Shaping a nanobody against a DUF6314 protein

The nanobody covers a stretch of beta sheet and its bordering loops on a DUF6314 domain-containing protein from Rhodobacterales. This surface mixes aliphatic and aromatic side chains with charged ones, several of them arginines.

The target sequence is: MTAPITDRTCREAPRLRDFEGDWTLSRKIEDRRARLSGRLDGTARWQPAEGGLRMGEAGLLRFGAAAPIRAERGALWMQDGPDIRVHFEDGRFFHLIAPRAGRAGAVHECAPDRYEVTYDFRDWPRWSALWTVTGPRKDYVMRSDYAPGERPARNEKGAP

The starting nanobody is: EVQLVESGGGLVQPGGSLTLSCAASGFAVRSNIMAWYRQAPGKKRELVAGIIPGDITLYDDSVKGRFTISRDNAKNSVYLQMNSLRAEDTAVYYCARNRSLNLYTSPDVWGQGTLVTVSS

Predicted structure:
Amino acid sequence: MTAPITDRTCREAPRLRDFEGDWTLSRKIEDRRARLSGRLDGTARWQPAEGGLRMGEAGLLRFGAAAPIRAERGALWMQDGPDIRVHFEDGRFFHLIAPRAGRAGAVHECAPDRYEVTYDFRDWPRWSALWTVTGPRKDYVMRSDYAPGERPARNEKGAP
Amino acid sequence: EVQLVESGGGLVQPGGSLTLSCAASGFAVRSNIMAWYRQAPGKKRELVAGIIPGDITLYDDSVKGRFTISRDNAKNSVYLQMNSLRAEDTAVYYCARNRSLNLYTSPDVWGQGTLVTVSS
């Protein structure tokens, strides 16, 4: 008896530098309060910045048959030992990504609202984030799926 | 009482810049979906920009790269920075609170508006 045990459940957590470059982004949005579903298709880029990486997302957001609208999001990502510290673009602390077995969960309390996120890196370089936002006037879920972009991650900085 | 008060409109030359402000009272802007709309003479009111949970910002294609929406939670205010203004940006600009992520259909509280005129 005994086929060799393969270590398919053990994954190295990505480090900050592993995010640098361009990514495709697909996001599904459910606004439970309004019973409204939407999608965003776009891109994300992590670029060098003082102290870490600046993340920028951009894409086209559509709810039902409505005309699409451009959506953007930014954040600052910093290496914090084995973990990644995430700040809003204005520098306020947002949450810590502290992977355990290729996944990470965090909560950001911004009373009266609560933001919960689950990251899944187990299919790296494809990865996802599931956000749940609840509050007196908020009840929505966003699932973001990221895959590597078609261009090399450092092409625009490392010019030949 | 729930109120929105816009300010910062005025006359500017093409290529100029303005910052519009929207002061909210009776609710916290950080807990609400906020957006800017505009209405030019003889036209319907149209969405310009919005800010939704997670500090995701939304922009109509006509203002992409030129306008930036932001908020200051301590001042309970929302801003629209308008750069590279064009004659077609002439309109009354309105701040609104929204019930949902569909910003085309969900405004439920409006400000009085502030006039922006872009003319040489």

Every structure and outcome here comes from computational prediction, and none has been confirmed by experiment. Residues are numbered sequentially along each chain, without an antibody numbering scheme. Each mutant is made from the best design so far, called the baseline, and compared with it.

What does L58I/Y104M do, given that binder L58 in CDR2 rests against target L61, I69 and A71, and Y104 in CDR3 against target A66? The modelled interface deteriorates sharply. The mutant cannot be placed reliably on the target, so there are no contacts to show which swap is responsible.

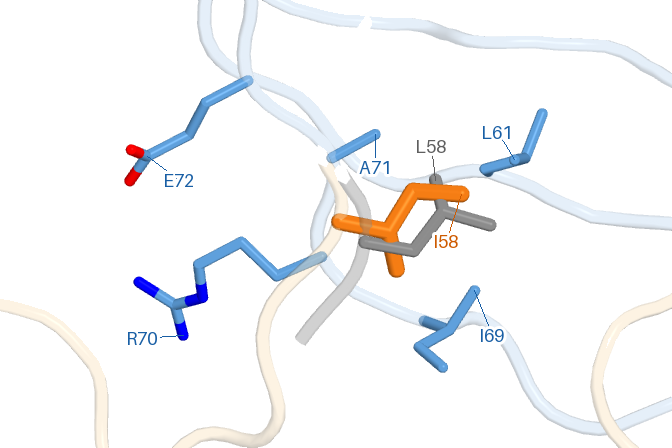
L58I is shown near target L61, I69 and A71, with the old side chain gray, the new one orange and target residues blue. In every panel, a dashed line is a polar contact in that particular model; the description keeps to bonds found in a majority of the models.

What happens with Y104I alone, which replaces the ring lying on target A66? This mutant is less likely to bind, by the model. Isoleucine finds no lasting contact, although binder D61 gains a salt bridge to target R70. Lost packing or the branched shape may matter, but the contacts do not settle the cause.

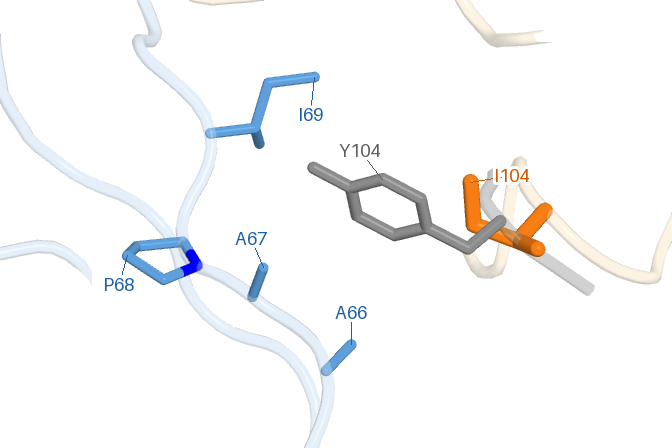
Y104I is shown beside target A66 through I69.

How does G54N/N102F fare, when binder G54 only grazes target R73 and Y115, and N102 grazes target L36? The pair is predicted to diminish binding greatly. No dependable pose emerges, leaving it unclear which of the larger side chains is poorly accommodated.

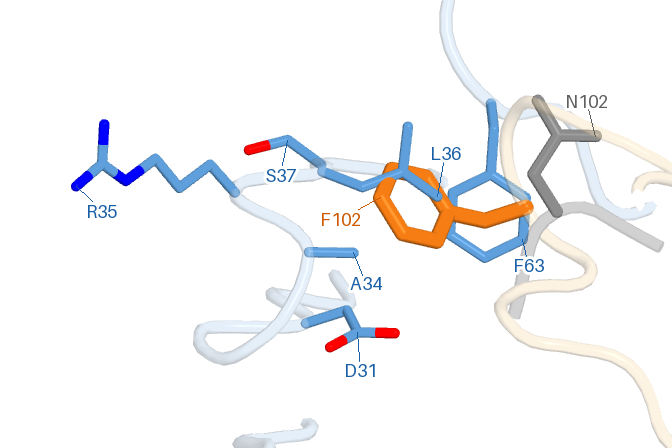
N102F, laid onto the earlier design's pose, is shown near target A34, L36 and F63.

Binder Y59 pairs its backbone with target R70 and leans on E72, while binder R97 sits near the like charge of target R137. What follows from Y59M/R97Y? The modelled interface deteriorates badly. M59 keeps the backbone bond but loses the packing, Y97 hardly reaches R137, and binder D55 loses its salt bridge to target R92. Any relief of repulsion seems to be outweighed.

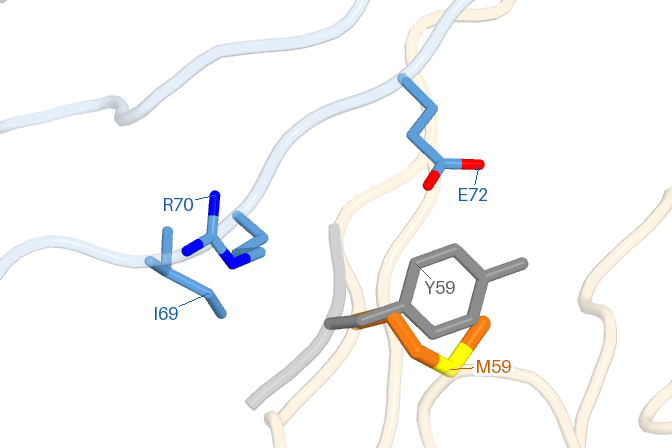
Y59M is shown with target I69, R70 and E72.

What about R97K/Y104V, which changes the binder's neighbors of target R137 and A66? By the model, this mutant is far less likely to bind. Neither new side chain holds a steady contact with the target, though that hardly explains so large a drop.

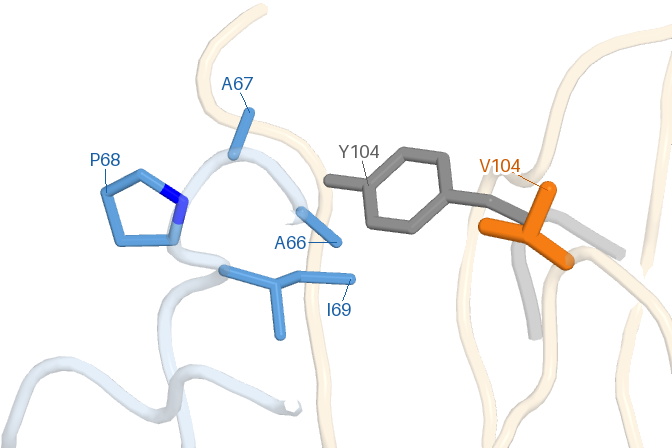
Y104V is shown beside target A66 through I69.

In CDR2, P53 touches target Y140, and T57 hydrogen bonds to the backbone of target E72 through both its backbone and its side chain. What does P53F/T57N do? The modelled interface improves, and both swaps enter the baseline. F53 nestles among target I29, Y115, V133, Y140 and M142, while N57 keeps only the bond between backbones. Burying a ring in this hydrophobic patch probably helps, although neither swap is tested alone here.

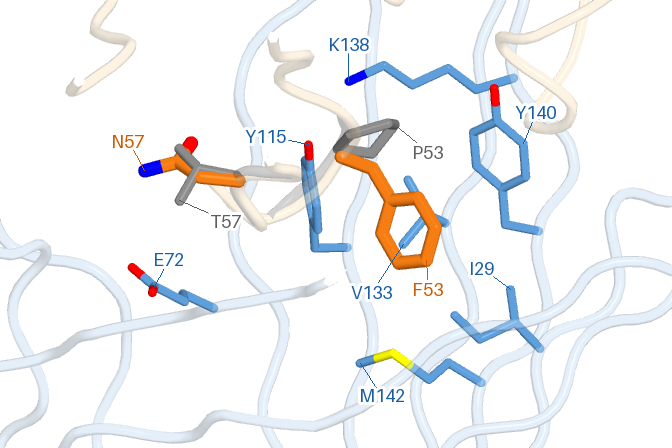
P53F/T57N is shown with target I29, E72, Y115, V133, Y140 and M142.

Binder Y104 now lies on target A66 and A67 and hydrogen bonds to the backbone of P68. What if Y104G removes its side chain? Predicted binding is about the same, and the baseline keeps tyrosine. Glycine makes no persistent contact, suggesting that these loop contacts add little in this design.

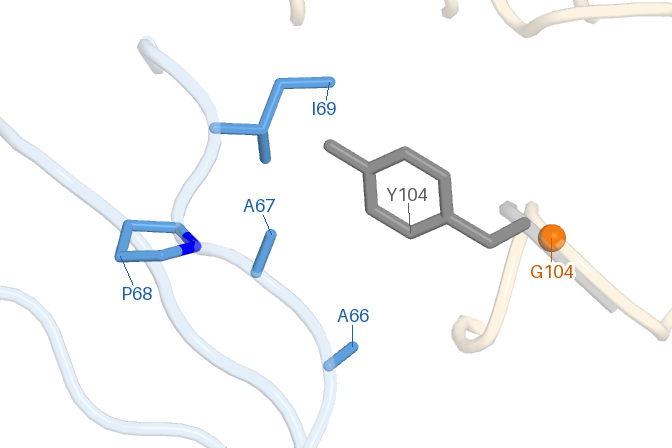
Y104G is shown beside target A66 through I69.

What comes of G54L, where the binder's glycine now makes a backbone hydrogen bond to target Y115? The swap is predicted to boost binding and joins the baseline. Leucine trades that bond for packing against target F94, Y115 and W131. It probably fills an aromatic hollow that glycine leaves empty, extending the buried surface beside binder F53.

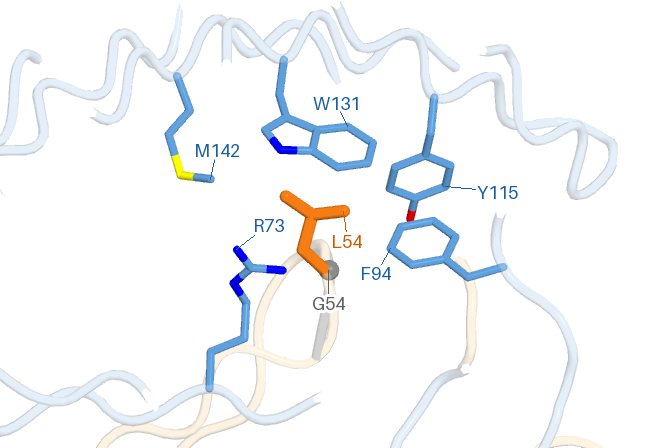
G54L is shown with target R73, F94, Y115, W131 and M142.

In CDR3, L101 sits against target D31, F63 and Y140, with its backbone bonded to D31. How does L101R fare? The mutant is much less likely to bind, by the model. Arginine merely brushes target D31, R33, A34 and Y140, and binder R30, S31 and L47 lose contacts too. Despite the nearby aspartate, this spot appears to suit a nonpolar side chain that can cover the aromatic rings.

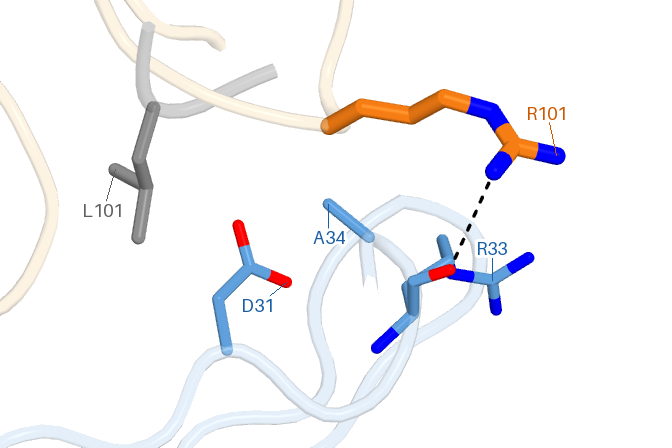
L101R is shown near target D31, R33 and A34, with the old binder laid onto the new pose.

Binder R30 touches target C110 and hydrogen bonds to the backbone of A111, while binder N57 pairs with target E72. Does R30M/N57Y matter? The modelled interface is essentially unchanged in quality, and the baseline stands. M30 still meets C110, and Y57 retains the backbone pairing, which plausibly depends little on the side chain. A new salt bridge from binder K64 to target E72 may offset the lost A111 bond.

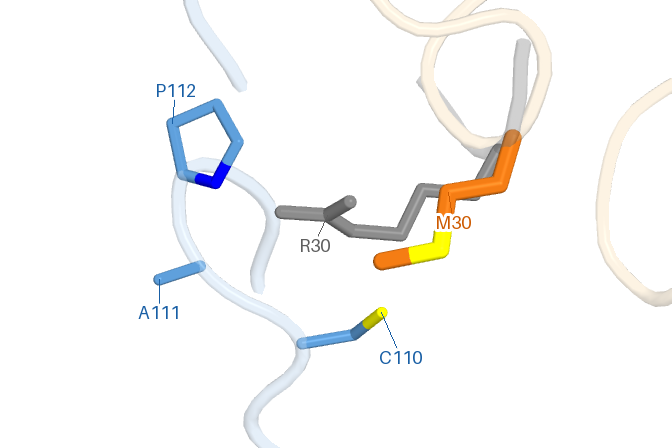
R30M is shown with target C110, A111 and P112.

What if Y104R puts a charge where the binder's tyrosine meets target A66 and A67? The model finds binding about equally likely, so tyrosine stays. Arginine hydrogen bonds to the backbone of A67, apparently exchanging one minor contact for another.

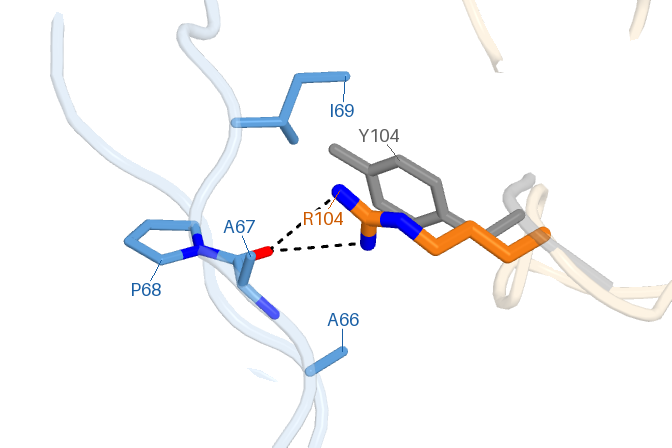
Y104R is shown beside target A66 through I69.

How does R30S/S100G fare, shortening both the binder's arginine at target C110 and A111 and a serine that skims target D31, A34 and L36? Predicted binding holds level, and neither swap is kept. S30 scarcely reaches the target, G100 has no steady partner, and binder L101 loses its backbone bond. Both original side chains seem dispensable, though a new backbone bond from binder S31 to target K138 may compensate.

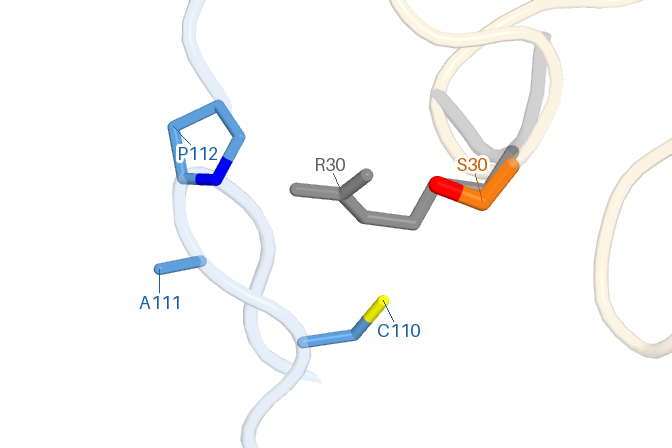
R30S is shown with target C110, A111 and P112.

What does L58D do, where the binder's leucine covers target I69 and A71? It is predicted to diminish binding severely. Aspartate touches only I69. The likely cost is stripping water from a carboxylate against a nonpolar surface that offers no compensating charge.

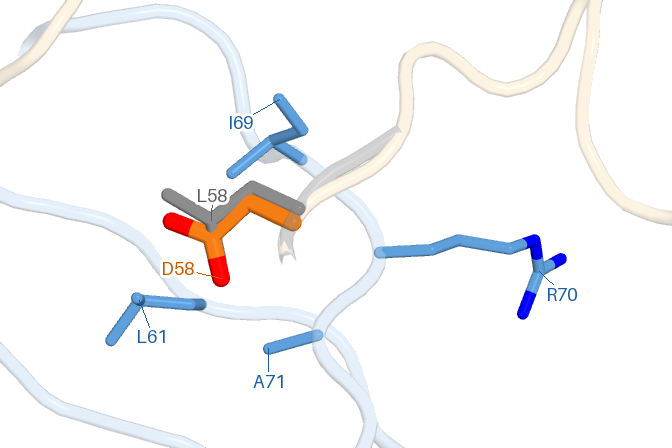
L58D is shown with target L61, I69, R70 and A71.

Binder D55 forms a salt bridge with target R92, and binder N57 pairs with target E72. What results from D55G/N57T? The modelled interface neither improves nor deteriorates appreciably, leaving the baseline in place. The bridge disappears while the backbone pairing survives, so the bridge seems to contribute little. Tolerance of the original threonine also points toward F53 as the source of the earlier gain.

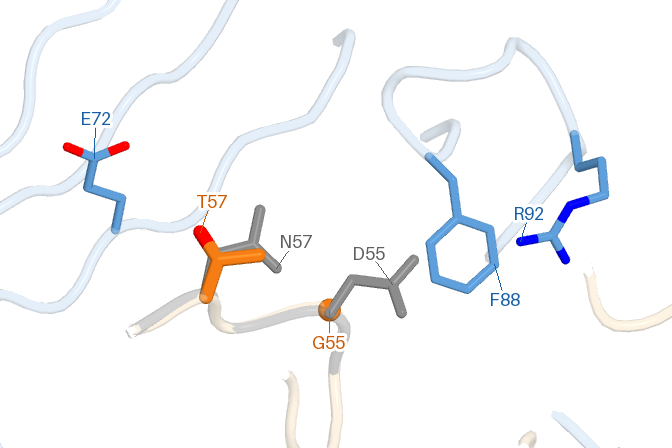
D55G/N57T is shown with target E72, F88 and R92.

What about R97Y/N102T, with binder R97 close to target R137, and N102 lightly touching target L36 and A66? This mutant is less likely to bind, by the model. T102 gains packing on target F63, but Y97 makes no stable contact, and R137 loses both its hydrogen bond to binder N32 and its salt bridge to binder D108. R97 may help position those partners despite its charge.

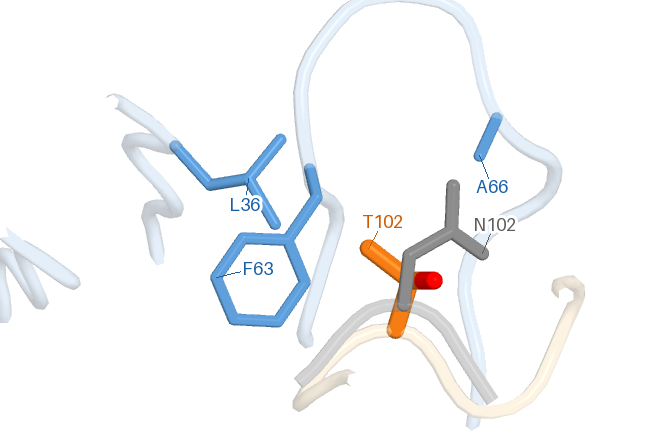
N102T is shown with target L36, F63 and A66.

Binder S31 hydrogen bonds to target D113, and binder R97 still neighbors target R137. What follows from S31D/R97G? The modelled interface deteriorates greatly. The new aspartate faces the like charge of D113, G97 has no steady contact, and binder D108 again loses its bridge. Repulsion and a less well supported CDR3 could both contribute.

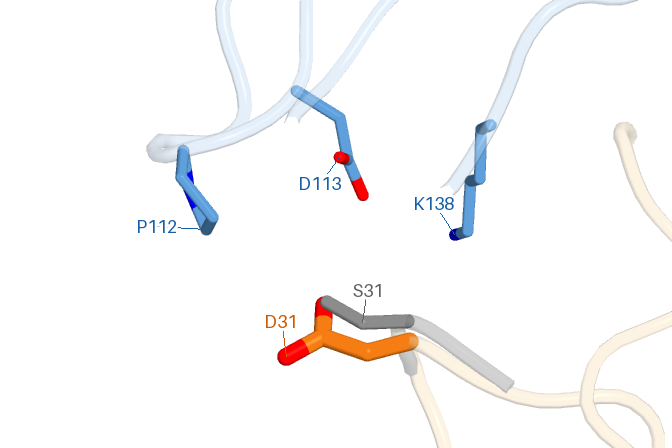
S31D is shown with target P112, D113 and K138.

How does Y104S fare, putting a small polar residue where the binder's ring meets target A66 and A67? Predicted binding barely moves, and the baseline is retained. Serine holds no lasting contact, which again suggests that this loop need not be gripped.

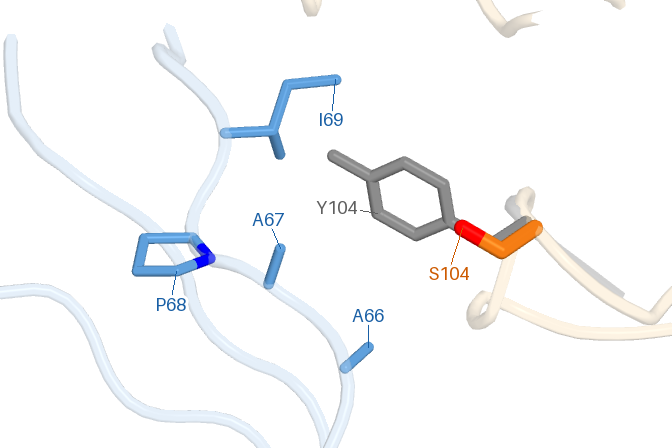
Y104S is shown beside target A66 through I69.

The best design overall carries P53F/G54L/T57N. By the model, it is far more likely to bind than the starting nanobody, and its interface is predicted with confidence.

Its sequence is: EVQLVESGGGLVQPGGSLTLSCAASGFAVRSNIMAWYRQAPGKKRELVAGIIFLDINLYDDSVKGRFTISRDNAKNSVYLQMNSLRAEDTAVYYCARNRSLNLYTSPDVWGQGTLVTVSS

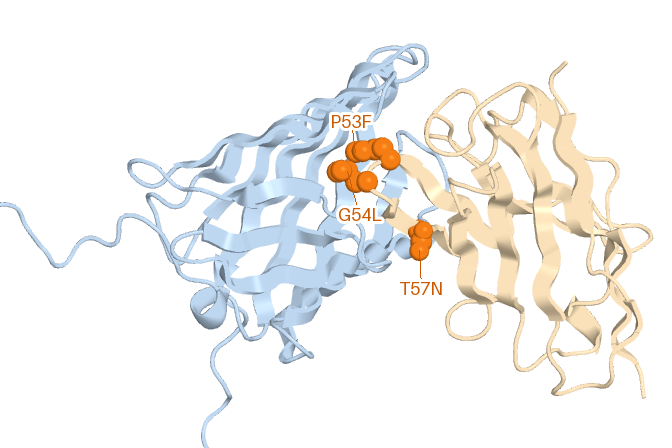
The whole final complex is shown with the target pale blue, the binder pale orange and the side chains of P53F/G54L/T57N as orange spheres.

Against this target, the predictions favor a hydrophobic CDR2: an aromatic residue at 53 against target I29, V133, Y140 and M142, leucine at 54 against target F94, Y115 and W131, and leucine at 58 over target I69 and A71. Binder L101 extends this nonpolar cover to target F63 and Y140. The backbones of binder 57 and 59 pair with target E72 and R70, and several side chains serve at 57.

The predictions also favor keeping binder S31 by target D113, and binder N32 and D108 by target R137. Binder Y59 and R97 are safest left alone, although they are changed only alongside other swaps. Binder positions 30, 55 and 100 appear tolerant, and 104 accepts glycine, serine or arginine in the improved designs, though isoleucine there sets the starting design back. The main things to avoid are charged replacements for the binder's leucines at 58 and 101, and probably an acid facing target D113.